Student: Which surface of the target does this nanobody cover? The target is an arthropod synaptotagmin-16-like protein.

Target: MERAKSYRLCTEPILWCFQRAVGRGSGASSPVVTSAGSARTLPRWGAPGLLLGLQYSRTTGRLAAEVVKGSHFRSNSGSRAPDTYVRLLLVSSSGSELASGKTSVRRAQINPLFRETLMFQLPLFQFSDVSLIVSVYNKRTMRKRDLIGWFGLGHSSTSSEERRHWADARDAQGVQICRWHLLSAE

Starting nanobody: QVQLQESGGGLVQAGGSLRLSCAASERTFSRLIAGWFRQGPGKEREFAAAISRSGRYTYYADSVKGRFTISRDNDKNTVYLQMNSLKPDDTAVYYCAAADSRITIFDMTLEYVQYWGQGTQVTVSS

Co-folded model of the target and the binder:
């Protein structure tokens, strides 16, 4: 059953999330909504970024977070292109993990194409109280993550771009909103 | 190895304030995420606050948000916890913690802490 793969990726104590199977098709679920404007600007040369699609249903409370592609991912250990994955973590205002999931690993790519969607249950009344933390890791060893960068949306948004994307997704009446986000090295 | 030493604990009446300090032995501390955990009587050690290596981003447990403020001074290799409006439930041993910046401050859990202080007792009387 394909549900076994989703549950393997999203085993959380409070709320489990859905992980779609690797290899989801491109196109309809990952359009670049616009190519211009400060809210949708592609990362400049040298700055790592991630294209994230958000689709929220106010009636079901389902948040579909599509990790579309990365840009300028660099390894700390040299010029080798990193083996990367993206972790999405939904946290409450109290710092409690509500749900998490991760993409598959994209090997040796500085501009990886993921096109993977993680599903979260997020009732509308909690929408303004939670944060979605998006972290890009280089898989260097079996034991530890090596952070390339991250950003946060929602309650703990890292910038106005993240804050605006979160609000627009809530209000888009189920339409996917795709935006670029710069990764913080912190 | 980074060694962490807390100070500033003590006895305070409910509604009072205390400021904890955590001094680090090595300048490499400025490259680490720092935080505070606490362990109350008969309870497990729990997260209280975390701060990014530059101090730009902070994160708090809900039980202390709005009352506690974490900060750091990398020139002094020190992280602080300002605790205001203290309640008896804040009574605990407070531990300074540091973790590799290979994680975010939102990943600051017991499993990722690399360095612990020895703890300082805070007692809030009614």
């Amino acid at each position: 059953m394909e549900r076994a793969k989703s549950y393997r990726l999203c085993t959380e104590p409070i709320l489990w999330c859905f992980q779609r199977a690797v290899g989801r098709g491109s196109g309809a679920s990952s359009p670049v909504v616009t190519s211009a404007g400060s809210a949708r600007t592609l990362p400049r040369w040298g700055a790592p970024g991630l294209l994230l699609g958000l689709q929220y249903s106010r009636t079901t409370g389902r948040l579909a977070a599509e990790v579309v592609k990365g840009s300028h991912f660099r390894s700390n250990s040299g010029s080798r292109a990193p083996d990367t994955y993206v972790r999405l973590l939904l946290v409450s205002s109290s710092g409690s993990e509500l749900a998490s999931g991760k993409t598959s690993v994209r090997r040796a790519q500085i501009n990886p194409l993921f096109r993977e969607t993680l599903m979260f249950q997020l009732p509308l009344f909690q929408f303004s109280d939670v944060s979605l933390i998006v972290s890009v890791y280089n898989k260097r060893t079996m034991r530890k993550r090596d952070l390339i960068g991250w950003f946060g949306l929602g309650h703990s948004s890292t910038s106005s771009e993240e804050r605006r994307h979160w609000a627009d997704a809530r209000d888009a009446q189920g339409v996917q909103i795709c935006r670029w986000h710069l990764l913080s090295a912190e | 190895q980074v060694q962490l030493q807390e100070s500033g604990g003590g006895l305070v009446q409910a509604g009072g304030s205390l400021r904890l300090s955590c001094a680090a032995s090595e300048r490499t501390f400025s490259r680490l995420i720092a935080g505070w955990f606490r362990q109350g009587p008969g309870k497990e050690r729990e997260f209280a606050a975390a701060i990014s290596r530059s101090g730009r981003y902070t994160y708090y447990a809900d039980s202390v948000k709005g009352r506690f403020t974490i900060s750091r001074d990398n020139d002094k290799n020190t992280v602080y916890l300002q605790m205001n409006s203290l309640k008896p439930d804040d009574t605990a041993v407070y531990y300074c913690a540091a973790a590799d910046s290979r994680i975010t401050i939102f990943d600051m859990t017991l499993e990722y802490v690399q360095y612990w202080g020895q703890g300082t007792q805070v007692t809030v009387s009614s």

Tutor: It covers a strand face bearing the target's I133, Y137 and W150, with the loops around G95 and K144 to L147 and the chain's last residue, E186. Numbering is sequential along each chain, nanobody included. Every structure and effect on binding here is predicted by a model, not measured.

Student: In the binder's CDR3, Y112 hydrogen-bonds to target R145. What does Y112I do?

Tutor: Predicted binding is essentially unchanged, so the starting design remains the current lead. The isoleucine makes no lasting contact, suggesting that this hydrogen bond is dispensable.

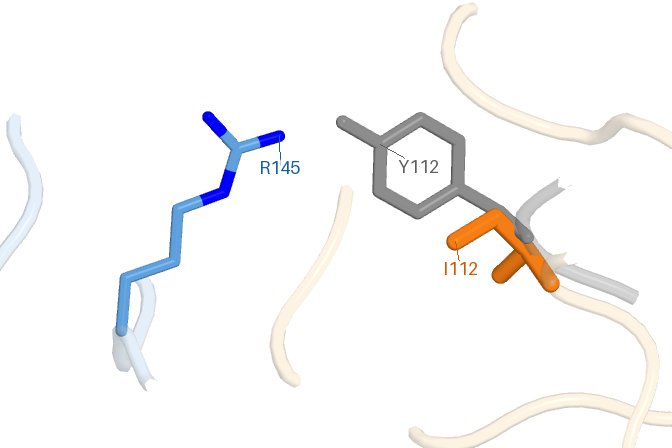
Y112I beside target R145, with the old side chain in gray, the new one in orange and target residues in blue. Only one of the repeated predictions is pictured each time, with dashes for its possible hydrogen bonds; only those that persist from model to model count as bonds in the text.

Student: What about F106Y+Q114D, both in CDR3? F106 rests against target I133 and W150, while Q114 has no regular partner.

Tutor: This design outperforms in silico and becomes the current lead. Y106 keeps both contacts and adds target L89, binder Y112 settles against target R145, and D114 stays unengaged. Broader aromatic contact may help, though neither change is tested alone.

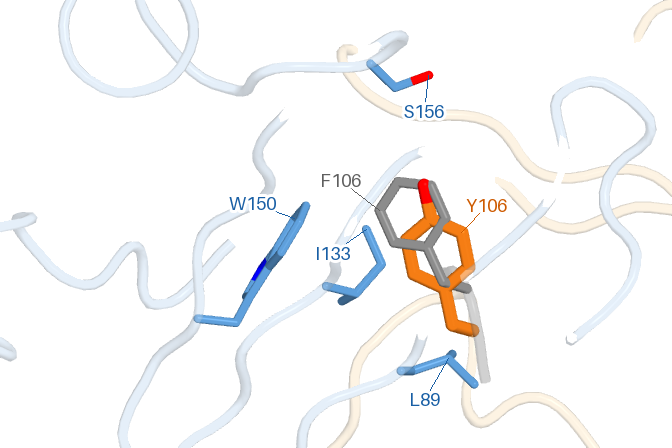
F106Y with target L89, I133, W150 and S156.

Student: In CDR2, S54 hydrogen-bonds to target E186, Y57 lies against target W150, T158 and E186, and Y59 bonds to the target backbone at G95. How does S54G+Y57V+Y59D fare?

Tutor: It is far less likely to bind, by the model, which cannot place it reliably. Losing a hydroxyl and two rings together may remove too much support.

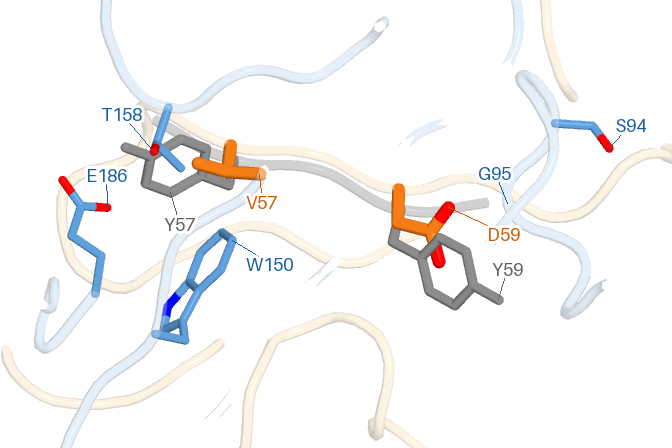
Y57V and Y59D with target S94, G95, W150, T158 and E186.

Student: And S54D+Y57D+Y59I, replacing those same contacts?

Tutor: Again binding is predicted to diminish sharply, with no dependable placement. Two new carboxylates near target E186 could repel it.

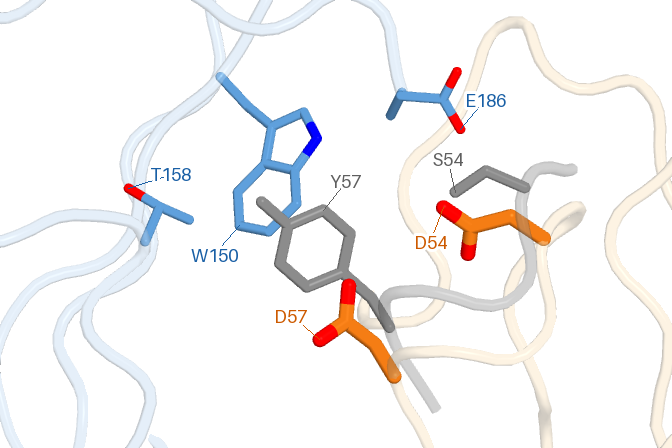
S54D and Y57D with target W150, T158 and E186.

Student: The binder's S52, in CDR2, also hydrogen-bonds to target E186, and Y112 now leans on target K144 and R145. What happens with S52E+Y57N+Y112F?

Tutor: It underperforms badly in silico, and its position on the target is uncertain. Another acid facing target E186 and the loss of the Y57 ring are both plausible causes.

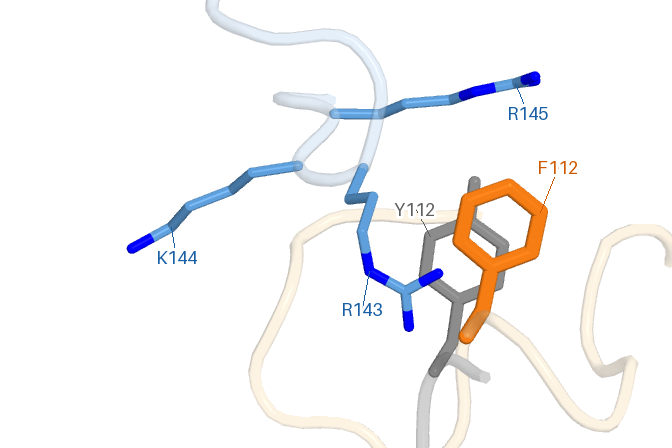
Y112F with target R143, K144 and R145.

Student: R102 in CDR3 touches target D146 and pairs backbone to backbone with target L147. What of S52G+R102L+Y112V, which also alters the contacts with target E186, K144 and R145?

Tutor: By the model, it is much less likely to bind, and no trustworthy complex emerges. Leucine can still offer backbone bonds, but it lacks the positive charge that suits target D146. The three effects cannot be separated.

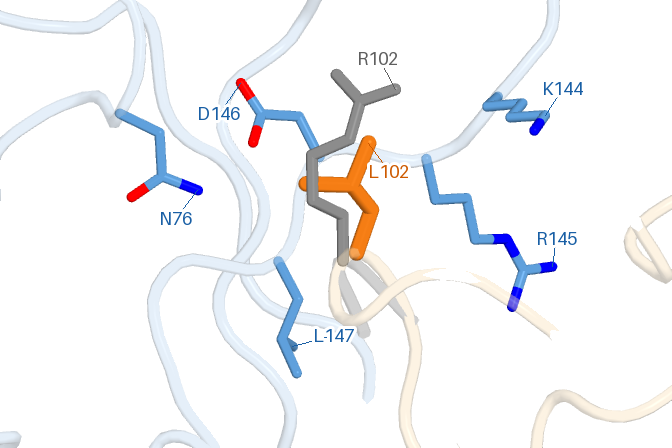
R102L with target N76 and K144 to L147.

Student: Next is S101N+D107Y+Y112M, all in CDR3. S101 has no regular partner, while D107 hydrogen-bonds to target Y137 and forms a salt bridge with target R145.

Tutor: These changes are predicted to diminish binding greatly. Y107 bonds to target R87 and touches Y137 and R145, M112 keeps the tyrosine's neighbors, and N101 grazes target L147 and A185. The new contacts may be poor compensation for losing an acid in such basic surroundings.

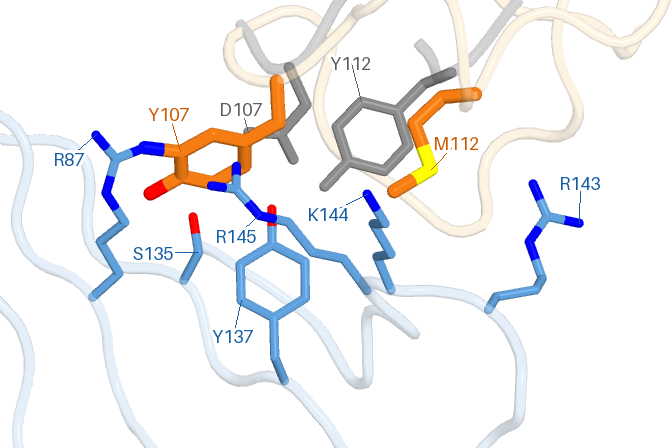
D107Y and Y112M with target R87, Y137, K144 and R145.

Student: How about S52N+Y112D, changing the serine at target E186 and the tyrosine at target K144 and R145?

Tutor: It performs on a par with the current lead in silico and is not kept. N52 only brushes target E186. D112 takes over the salt bridge to target R145 from D107, which bonds to that arginine through backbone instead, and binder I103 and T104 gain contact with target Y137. It looks like an even trade.

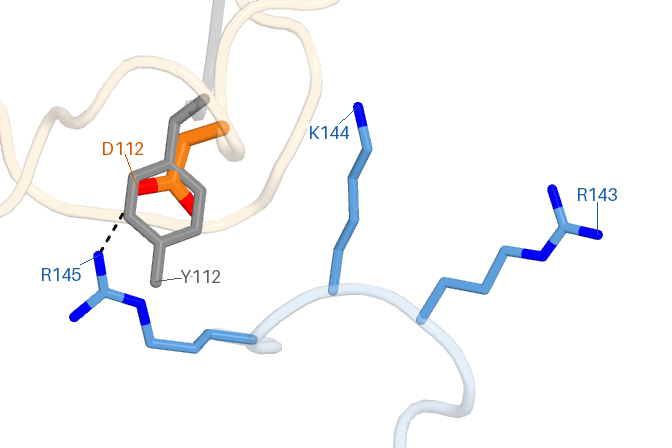
Y112D with target R143, K144 and R145.

Student: T104 in CDR3 sits against target L147 and W150. What does S52G+T104S+Y112F give?

Tutor: A large drop in predicted binding. G52 hardly reaches target E186, F112 touches only target R145, and S104 exchanges its nonpolar contacts for a backbone hydrogen bond to target Y137. Threonine's methyl group may matter, as may the lost S52 hydroxyl.

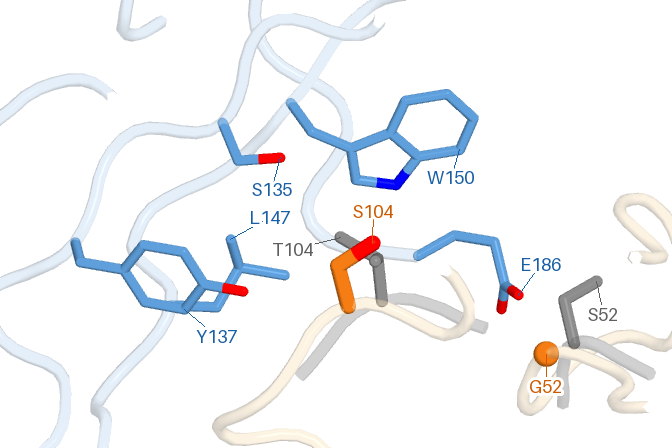
S52G and T104S with target Y137, L147, W150 and E186.

Student: And R53S+T104L+Y112F? R53, in CDR2, only skims target A185 and E186.

Tutor: It underperforms in silico. L104 still meets target L147 and W150, F112 keeps target K144 and R145, and S53 grazes target E186. So little shifts that the contacts don't explain the decline.

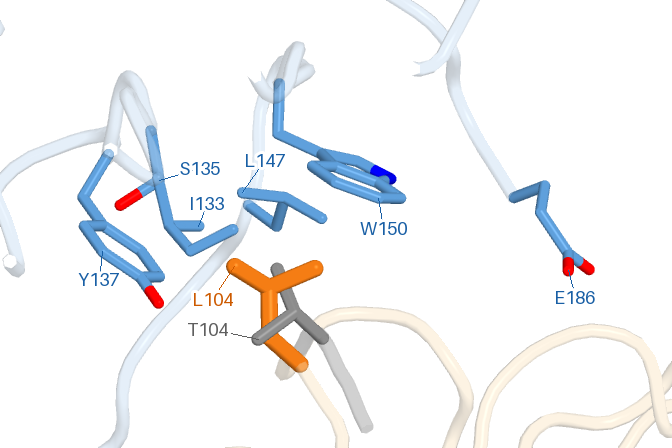
T104L with target I133, Y137, L147 and W150.

Student: Y57H+S101L+R102Y alters the ring at target W150, an unengaged serine and the arginine at target D146 and L147. What is the result?

Tutor: The design is far less likely to bind, by the model, and has no reliable docking position. As in earlier designs, replacing Y57 or R102 accompanies a collapse, though other changes share the suspicion.

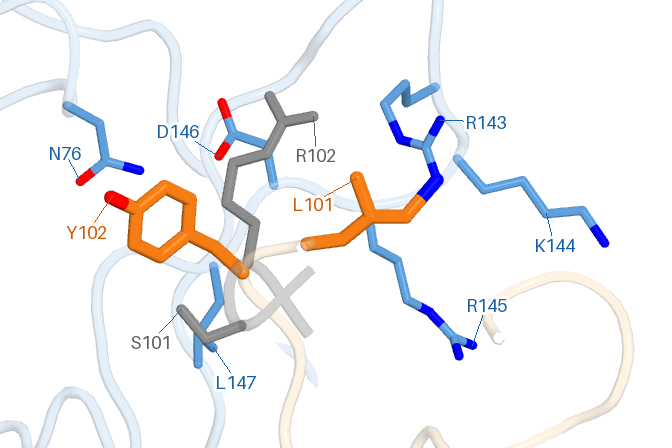
S101L and R102Y with target N76 and K144 to L147.

Student: What about Y59L alone? The tyrosine rests on target G95 and hydrogen-bonds to its backbone.

Tutor: It is predicted to boost binding greatly and becomes the current lead, alongside F106Y+Q114D. L59 keeps the contact with target G95 without the hydrogen bond. Elsewhere, binder R102 gains a salt bridge to target D146, and Y106 leaves target L89. Perhaps the smaller side chain lets the nanobody seat better. Y59D and Y59I came with other changes, so they say little about this position.

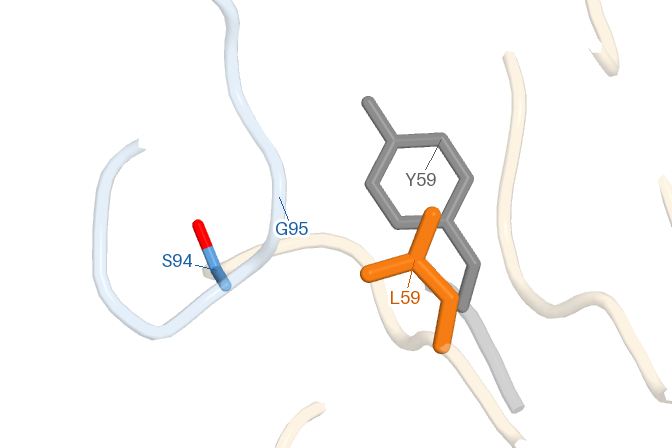
Y59L with target S94 and G95.

Student: And Y57R alone, replacing the ring against target W150, T158 and E186?

Tutor: It is less likely to bind, by the model. R57 retains target W150 and T158 but not E186. Binder R56 gains a salt bridge to that glutamate, while binder S54 loses its backbone bond to it. A flat ring probably fills this spot better than a flexible chain.

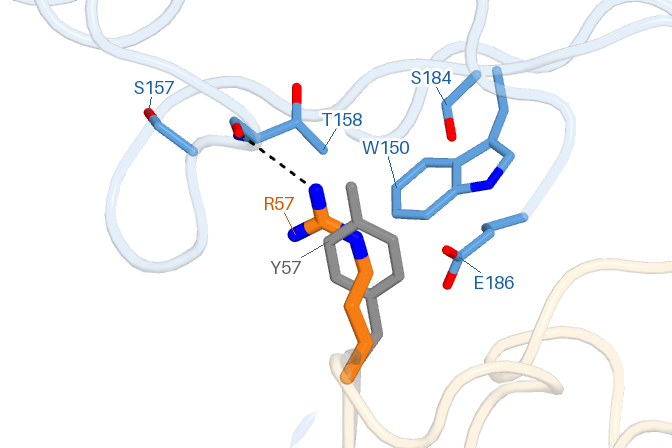
Y57R with target W150, T158, S184 and E186.

Student: Y106 now touches target V91, G95, I133 and W150, and T104 still meets target L147 and W150. How does T104S+Y106R do?

Tutor: It underperforms by a wide margin in silico. R106 keeps only target I133, and S104 makes just glancing contacts. Binder L59 also loses target G95, and Y112 its hydrogen bond to target R145. This nonpolar patch probably suits neither a charge nor a smaller polar residue.

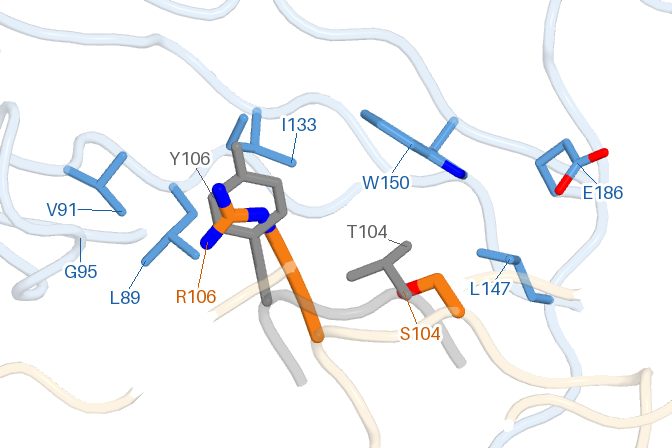
T104S and Y106R with target V91, I133, L147 and W150.

Student: In the current lead, R53 hydrogen-bonds to the backbone of target A185, and through its own backbone to target E186. What does R53Y do?

Tutor: It leaves predicted binding about the same, so the current lead stays. Y53 lies against target E186 and binder Y57 gains a bond to target S184, while the framework's D62 loses one to target S94. Arginine appears replaceable here.

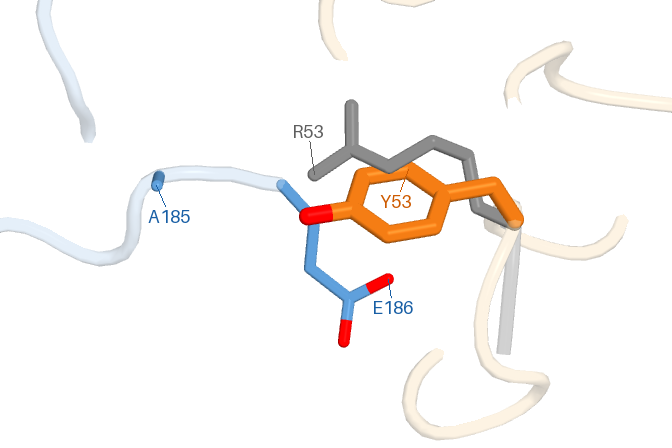
R53Y with target A185 and E186.

Student: What about I33V+T104I+Y112F? I33 in CDR1 has no regular partner, T104 meets target L147 and W150, and Y112 touches target K144 and bonds to R145.

Tutor: It outperforms in silico and becomes the current lead. V33 stays unengaged, F112 keeps both neighbors without the hydrogen bond, and I104 keeps target L147 and W150. Isoleucine branches like threonine but is wholly nonpolar, which may suit that patch better than serine or leucine does. No single change can claim the gain, however.

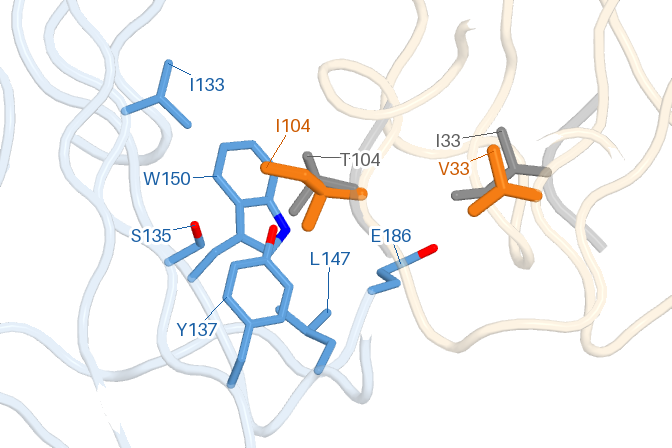
T104I and I33V with target I133, Y137, L147 and W150.

Student: Which design is best overall?

Tutor: That one, carrying I33V+Y59L+T104I+F106Y+Y112F+Q114D. By the model, it is far more likely to bind than the start, with a confidently placed interface.

Final nanobody: QVQLQESGGGLVQAGGSLRLSCAASERTFSRLVAGWFRQGPGKEREFAAAISRSGRYTLYADSVKGRFTISRDNDKNTVYLQMNSLKPDDTAVYYCAAADSRIIIYDMTLEFVDYWGQGTQVTVSS

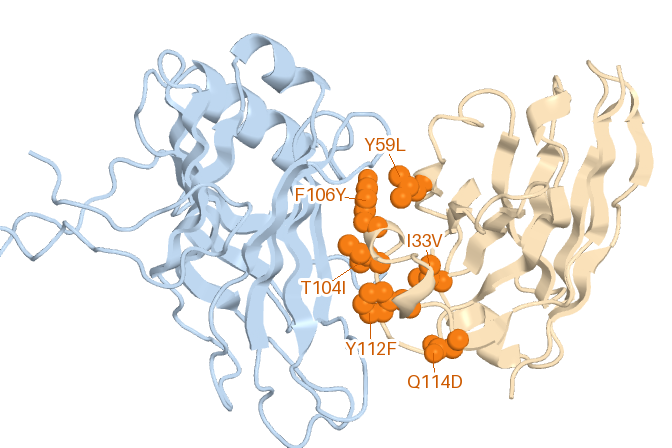
The whole final complex, with the target pale blue, the binder pale orange and side chains that differ from the start as orange spheres.

Student: So what does this target want from a binder?

Tutor: The predictions favor nonpolar and aromatic cover around the target's W150, supplied by binder Y57, I104 and Y106. Around it they favor matched charges: binder R102 at target D146, with backbone pairing to L147, binder D107 at target R145 and, in the final design, binder D114 at target K144. The binder's small S52 and S54 donate hydrogen bonds to target E186. Leucine is clearly preferred to tyrosine at binder position 59, while positions 53 and 112 tolerate variety.

The predictions disfavor giving up the Y57 ring. On the weaker evidence of combined changes, they also discourage acids facing target E186, glycine at binder position 52, serine at 104, arginine at 106, and removing the charge from R102 or D107.